Biochemist: An arginine on one strand of the target meets both chains of this antibody Fv. The target is primosomal replication protein N from Betaproteobacteria.

Target sequence: MLDGELVELDTLRYTPAGVARIALKIRHTSTQQEAGVERKVQCDIPALALGVAAKQASEMQVGQRVRVEGFLAQRSLRITQLVLHINNIILG

Starting design: VH: DVQLVESGGGLVQPGGSRKLSCSASGFTFSDYEMHWVRQAPEKGLEWVAYIISTGTVKYYADTVKGRFTISRDDPKNTLFLQMTSLRSEDTAMYYCVRLPDPDSDDFFAFWGQGTTLTVSS VL: DIVMTQATSSVPVTPGESVSISCRSSKSLRNVFGDNLLYWFLQRPGQSPQLLIYRASNRFSGVPDRFSGSGSGTAFTLTISRLEAEDVGVYYCMQNGGTKYTFGAGTKLELK

In silico complex, binder last:
């Protein structure tokens, strides 16, 4: 579960199997406790959506607030970059 | 060995039609999006169209949109370009091409030898 | 559509020299993951184009290490060190960062 601002939105594309695919970047800001000290955190999280979620994301605009559900995984078996794989995305 | 072999070019009058074919071998054709790229005499490369592997999504350059149709017959490992309302500016060498994928680790490119289309009165 | 500009159309060259070819895009070619979706092709006289560099800076298999790509975003450079006679031909940049693919107009290298 992640809240943030949509800061990048790539072009909608299709996988070889014909499944819609779109990459986006979400800027997350929160306040966290770390070793008893309050810390403000900002991070830009690369994310990938497939299917219905990709179609929904493609209709959004940079600057909008979003909420996403998903899981972290490597970009591929060989590329160790962590990417948020979106199961659900809505405005708000 | 990957091979892409284009055919179907030749001389056509303005306003005419022509269907180009490309026979593919050496890879699983049905897994890949395929492209047509053309090169007018003494000119640079111009991307024309591509079709995704399922055939359900197609894109065209503005210069050919509405006149050209890309298609594929995966059981026959064949890519097509149906051209209509041909103009003299469509005169070019037409290449059948597999290009690198922007979304994956597939960064291979394979080009055919090309087939020449001449549109002339 | 993303416009690819190769400002120089022809460069006379001598074997052994180093040569740089520029390519600019009308829009950033960097995707969300940080890839620069820019490719370099060489078309030797009488031949089909061949891939040299993928994703701005990666040499394709079998391409000599005298070819190197650099740049990001909207500005890219192909550099050929210790140029050989067989390196003559037309060099094209290509992008696939947008929905459609586009090529630059090409830069021809020819022997003096």

How should I read the contacts?

Structural biologist: All structures and binding outcomes here are computed, with no experimental backing. Numbering runs sequentially along each chain. HC and LC mark the antibody's heavy and light chains, and unmarked residues are the target's. That arginine is Arg13, held between the two CDR3 loops.

Biochemist: How would you categorise the first trial, LC V32M?

Structural biologist: Strongly affinity-reducing, by prediction. In CDR-L1, LC Val32 nestles against Glu8, Asp10, Ala23, Leu24, Lys25 and Pro46, with backbone hydrogen bonds to Asp10 and Lys25. Methionine loses those bonds and Pro46, and LC Arg30 loses its salt bridge to Glu8. The longer side chain probably unseats the loop.

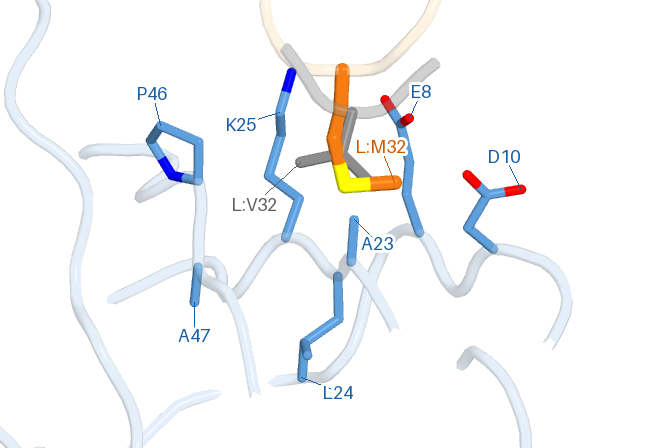
LC V32M near Asp10, Lys25 and Pro46, with the old side chain gray, the new one orange and target residues blue. In every panel, a dashed line is a polar contact in that particular model; a bond that most other predictions lack is treated as absent in the text.

Biochemist: Would you expect LC G97I to loosen the hold?

Structural biologist: No, it is predicted to tighten it. Either residue at this CDR-L3 position only grazes Thr11, and the LC Arg30 bridge to Glu8 disappears, so contacts don't explain the gain. The mutation enters the working design.

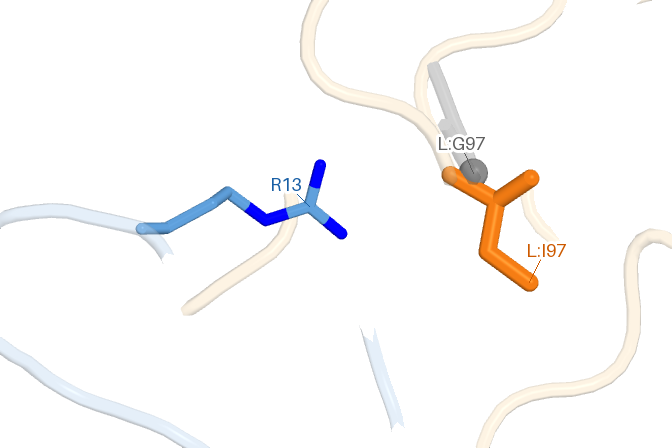
LC G97I beside Arg13.

Biochemist: Is LC N96M bad news for binding?

Structural biologist: No, good news in the model, and it is carried forward. Asparagine only brushes Arg13, whereas methionine hydrogen-bonds to it through the backbone, and the LC Arg30 bridge returns. The side chain may help indirectly, by positioning CDR-L3.

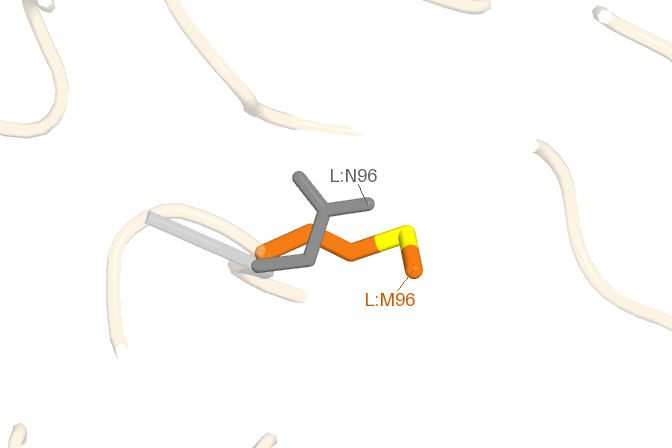
LC N96M, with no target residue close enough to be drawn.

Biochemist: Which category does LC N31S fall into?

Structural biologist: Predicted affinity-reducing. Asparagine lightly touches Glu8, Asp10 and Arg75, and serine reaches only Asp10. Its neighbours suffer too: LC Arg30 loses Glu8, and LC Val32 its bond to Lys25. I infer that asparagine supports the shape of CDR-L1.

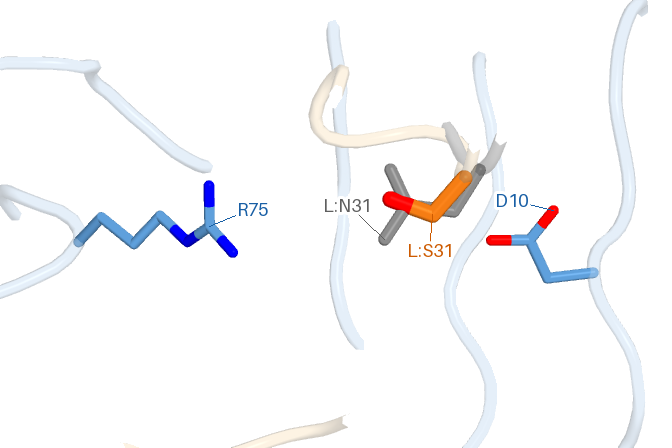
LC N31S near Asp10 and Arg75.

Biochemist: Does HC S53M loosen the hold?

Structural biologist: Yes, the modelled hold loosens. This CDR-H2 serine rests on Pro16 and hydrogen-bonds to its backbone. Methionine gives up the bond and spreads onto Ala17, perhaps bringing too much bulk against that target loop.

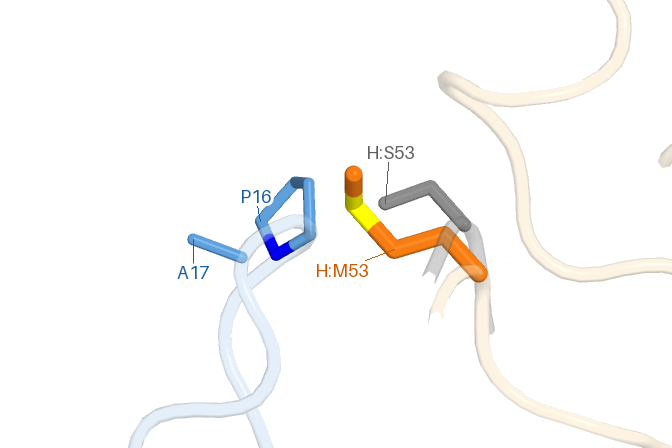
HC S53M beside Pro16 and Ala17.

Biochemist: Is the next trial, LC D35W, bad news?

Structural biologist: Yes, predicted binding weakens. The CDR-L1 aspartate forms a salt bridge with Arg75, while tryptophan merely lies against it. The LC Arg30 bridge also goes. New hydrogen bonds from CDR-L3 to Thr11 and Arg13 apparently cannot make up for the lost charge pairing.

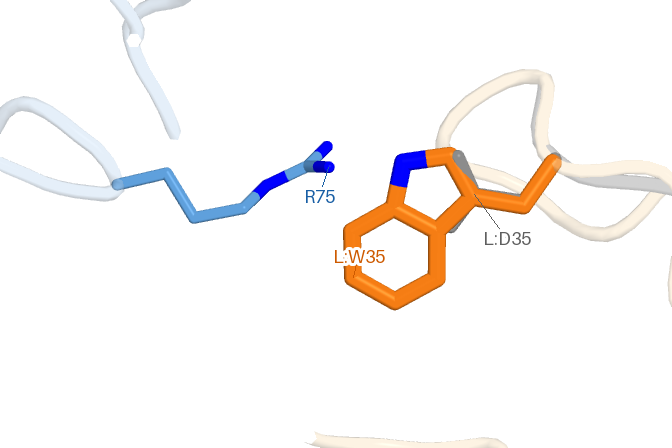
LC D35W beside Arg75.

Biochemist: How would you classify LC F33N?

Structural biologist: Strongly affinity-reducing in the prediction. The CDR-L1 phenylalanine covers Ala23, Pro46, Val83 and Arg75. Asparagine hydrogen-bonds to Arg75 but abandons the rest, and LC Val32 loses Pro46 and its bond to Lys25. A small polar group seems ill suited to this largely nonpolar patch.

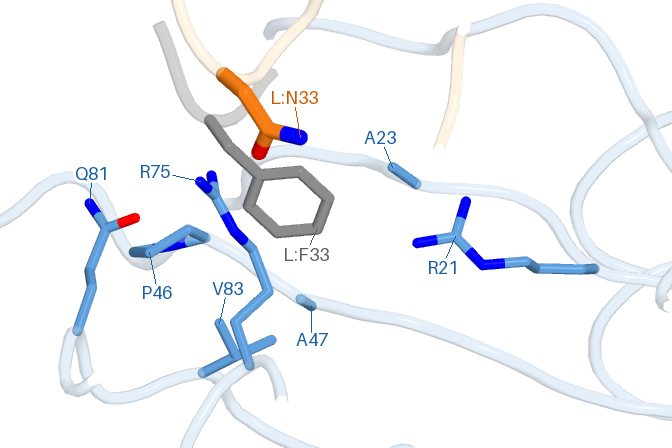
LC F33N among Ala23, Pro46, Arg75 and Val83.

Biochemist: Would you expect HC I52L to weaken the grip?

Structural biologist: No, the computed grip is about the same. Both residues lie against Tyr14 from CDR-H2, and their similar size and hydrophobicity presumably serve equally well. The working design keeps isoleucine.

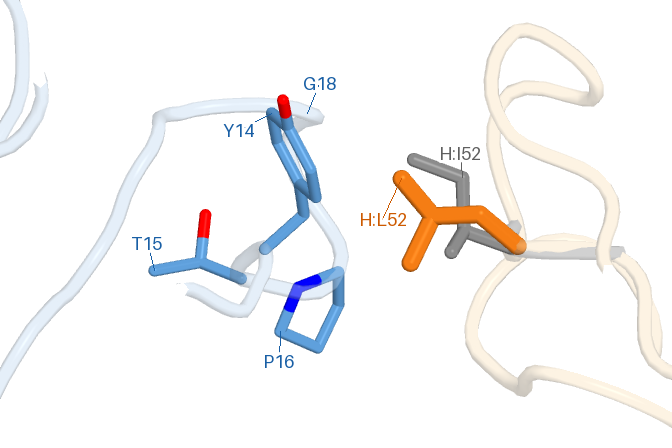
HC I52L near Tyr14 and Pro16.

Biochemist: Is LC D35Y + LC I97T bad news for binding?

Structural biologist: Yes, by prediction. Tyrosine, like tryptophan, replaces the Arg75 salt bridge with simple packing. LC Ile97 has a backbone hydrogen bond to Arg13 in the working design, whereas threonine only skims Thr11 and Arg13. Either loss could contribute.

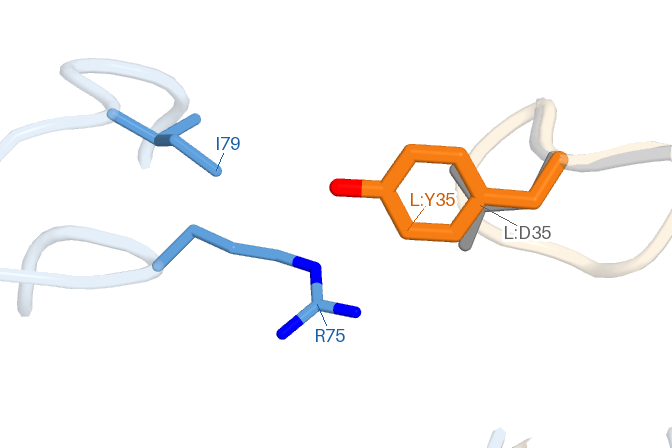
LC D35Y near Arg75 and Ile79.

Biochemist: Where do you place HC P102T + LC L37F?

Structural biologist: Modelled as strongly affinity-reducing. HC Pro102, in CDR-H3, rests against Arg13, and threonine keeps that contact and adds a hydrogen bond. LC Leu37 grazes Arg13, but phenylalanine has no consistent target contact. The LC Arg30 bridge is lost as well. This trial cannot apportion the damage.

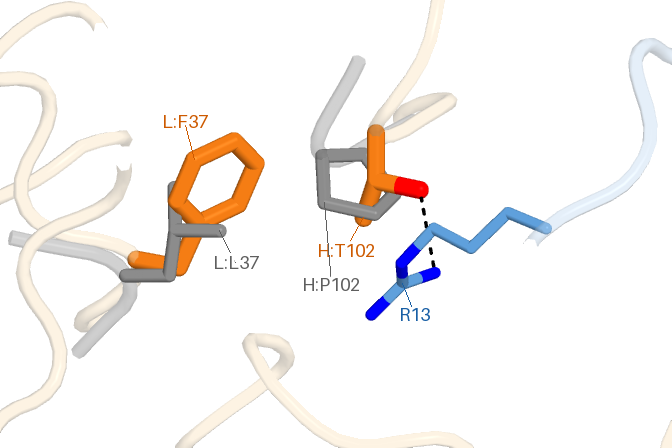
HC P102T + LC L37F around Arg13.

Biochemist: Does LC N31H + LC L37I loosen the hold?

Structural biologist: Yes, the predicted hold is far looser. Histidine gains a hydrogen bond to Asp10, but LC Val32 loses its own, along with the Pro46 contact. Isoleucine gives up the light touch on Arg13. CDR-H3 finds new polar contacts with Arg21, Arg75 and Arg78, which suggests a shifted fit, though neither mutation can be singled out.

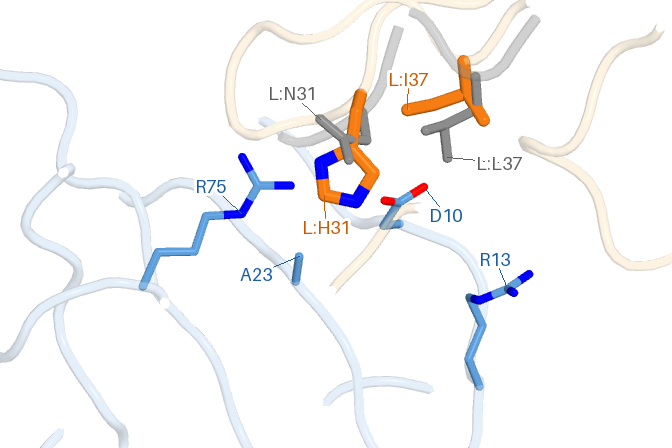
LC N31H + LC L37I near Asp10, Arg13, Ala23 and Arg75.

Biochemist: Is LC F33L bad news?

Structural biologist: Yes in the model, though less so than asparagine. Leucine stays against Arg75 and makes a backbone hydrogen bond to Gln81, yet leaves Ala23, Pro46 and Val83. LC Val32 again loses Pro46 and its bond to Lys25. Hydrophobicity alone seems insufficient without the ring's breadth.

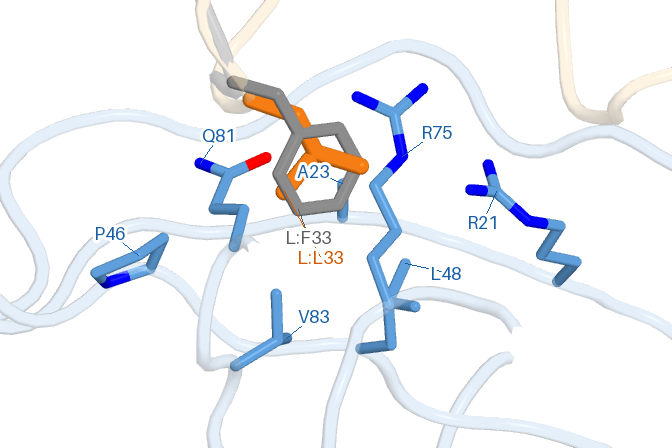
LC F33L among Ala23, Pro46, Arg75, Gln81 and Val83.

Biochemist: How would you categorise LC G98D?

Structural biologist: Roughly affinity-neutral, as computed. The CDR-L3 glycine's backbone hydrogen bond to Arg13 gives way to glancing contacts with Thr11 and Arg13. Aspartate forms no salt bridge, but its charge near the arginine might offset the loss. Glycine stays.

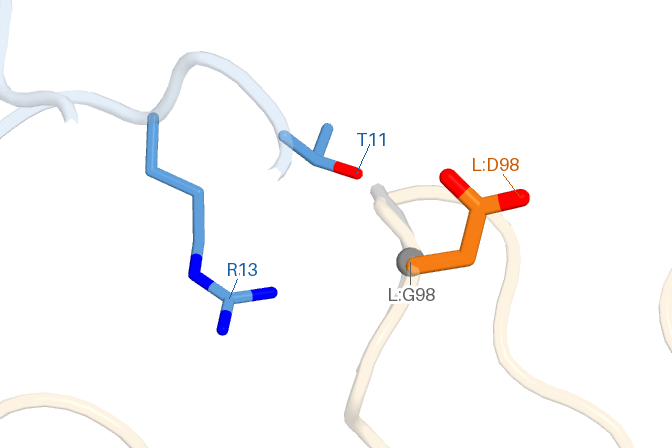
LC G98D near Thr11 and Arg13.

Biochemist: Would you expect HC S53A + HC D105E to loosen the hold?

Structural biologist: No, the modelled hold tightens, and both join the working design. Alanine still rests on Pro16 without serine's hydrogen bond, while HC Thr54 gains a backbone-to-backbone bond there. In CDR-H3, aspartate only brushes Ser76, Arg78 and Ile79, whereas the longer glutamate hydrogen-bonds to Ser76. Credit cannot be divided, but the pair suggests that methionine's trouble at HC 53 is more its size than the missing bond.

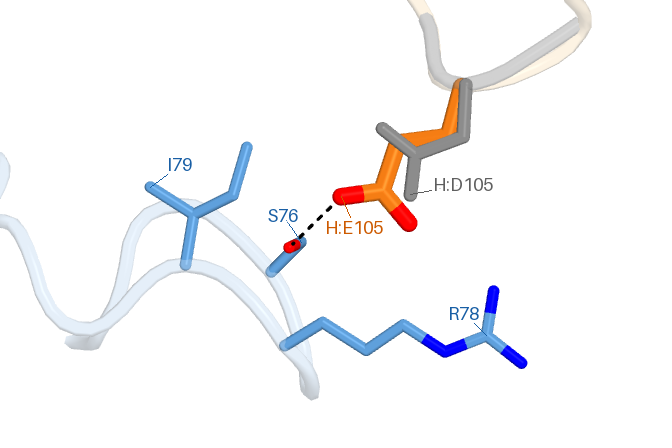
HC D105E near Ser76, Arg78 and Ile79.

Biochemist: Is HC P102T on its own bad news?

Structural biologist: Yes, predicted binding is far weaker. Threonine now hardly meets Arg13, and HC Asp103 loses its salt bridge to that residue. The HC Glu105 bond to Ser76 and the HC Thr54 bond to Pro16 also vanish, despite gains elsewhere. Proline's rigidity probably organises CDR-H3, which would fit the earlier paired trial too.

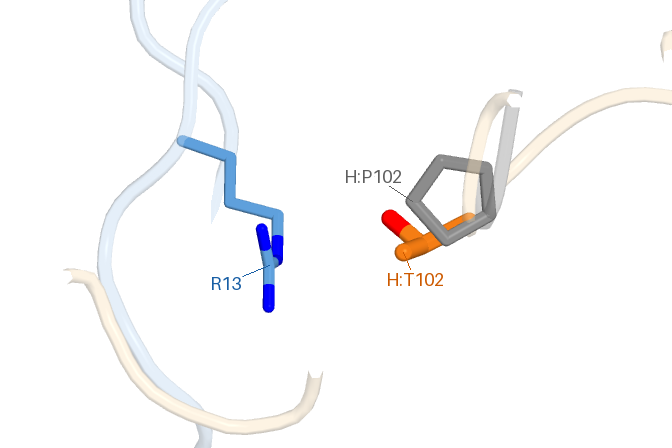
HC P102T beside Arg13.

Biochemist: Which design comes out best overall?

Structural biologist: The one carrying LC G97I + LC N96M + HC S53A + HC D105E. It is predicted to bind far better than the start, with a confidently modelled interface.

Final design: VH: DVQLVESGGGLVQPGGSRKLSCSASGFTFSDYEMHWVRQAPEKGLEWVAYIIATGTVKYYADTVKGRFTISRDDPKNTLFLQMTSLRSEDTAMYYCVRLPDPDSEDFFAFWGQGTTLTVSS VL: DIVMTQATSSVPVTPGESVSISCRSSKSLRNVFGDNLLYWFLQRPGQSPQLLIYRASNRFSGVPDRFSGSGSGTAFTLTISRLEAEDVGVYYCMQMIGTKYTFGAGTKLELK

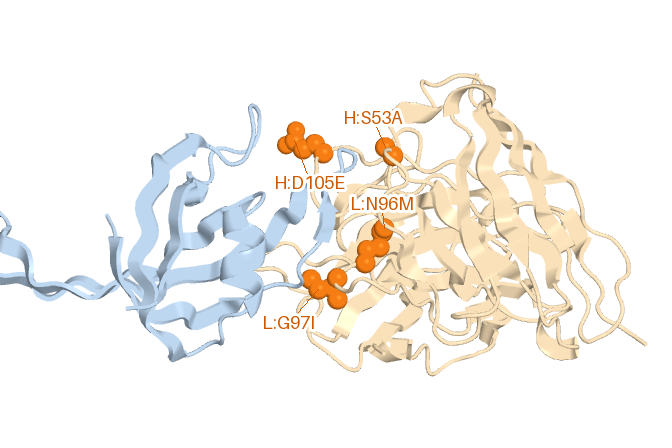
The final complex, with the target pale blue, the binder pale orange and side chains that differ from the start as orange spheres.

Biochemist: So what does this target want from a binder?

Structural biologist: The predictions favor surrounding Arg13 with backbone hydrogen bonds from LC 96 to 98, a proline at HC 102, and an aspartate at HC 103 that also pairs with Arg21. Methionine and isoleucine suit LC 96 and 97, probably by shaping the loop.

In CDR-L1 they favor asparagine at LC 31, compact valine at LC 32, phenylalanine at LC 33 over the Ala23, Pro46 and Val83 patch, and aspartate at LC 35 facing Arg75. A small residue at HC 53 beside Pro16 does well together with glutamate at HC 105 reaching Ser76. HC 52 tolerates leucine, and LC 98 aspartate.

They argue against longer side chains at LC 32 or HC 53, shrinking LC Phe33, trading LC Asp35 for an aromatic ring, or swapping HC Pro102 for threonine. Here a new hydrogen bond is a poor bargain when it costs the surrounding fit.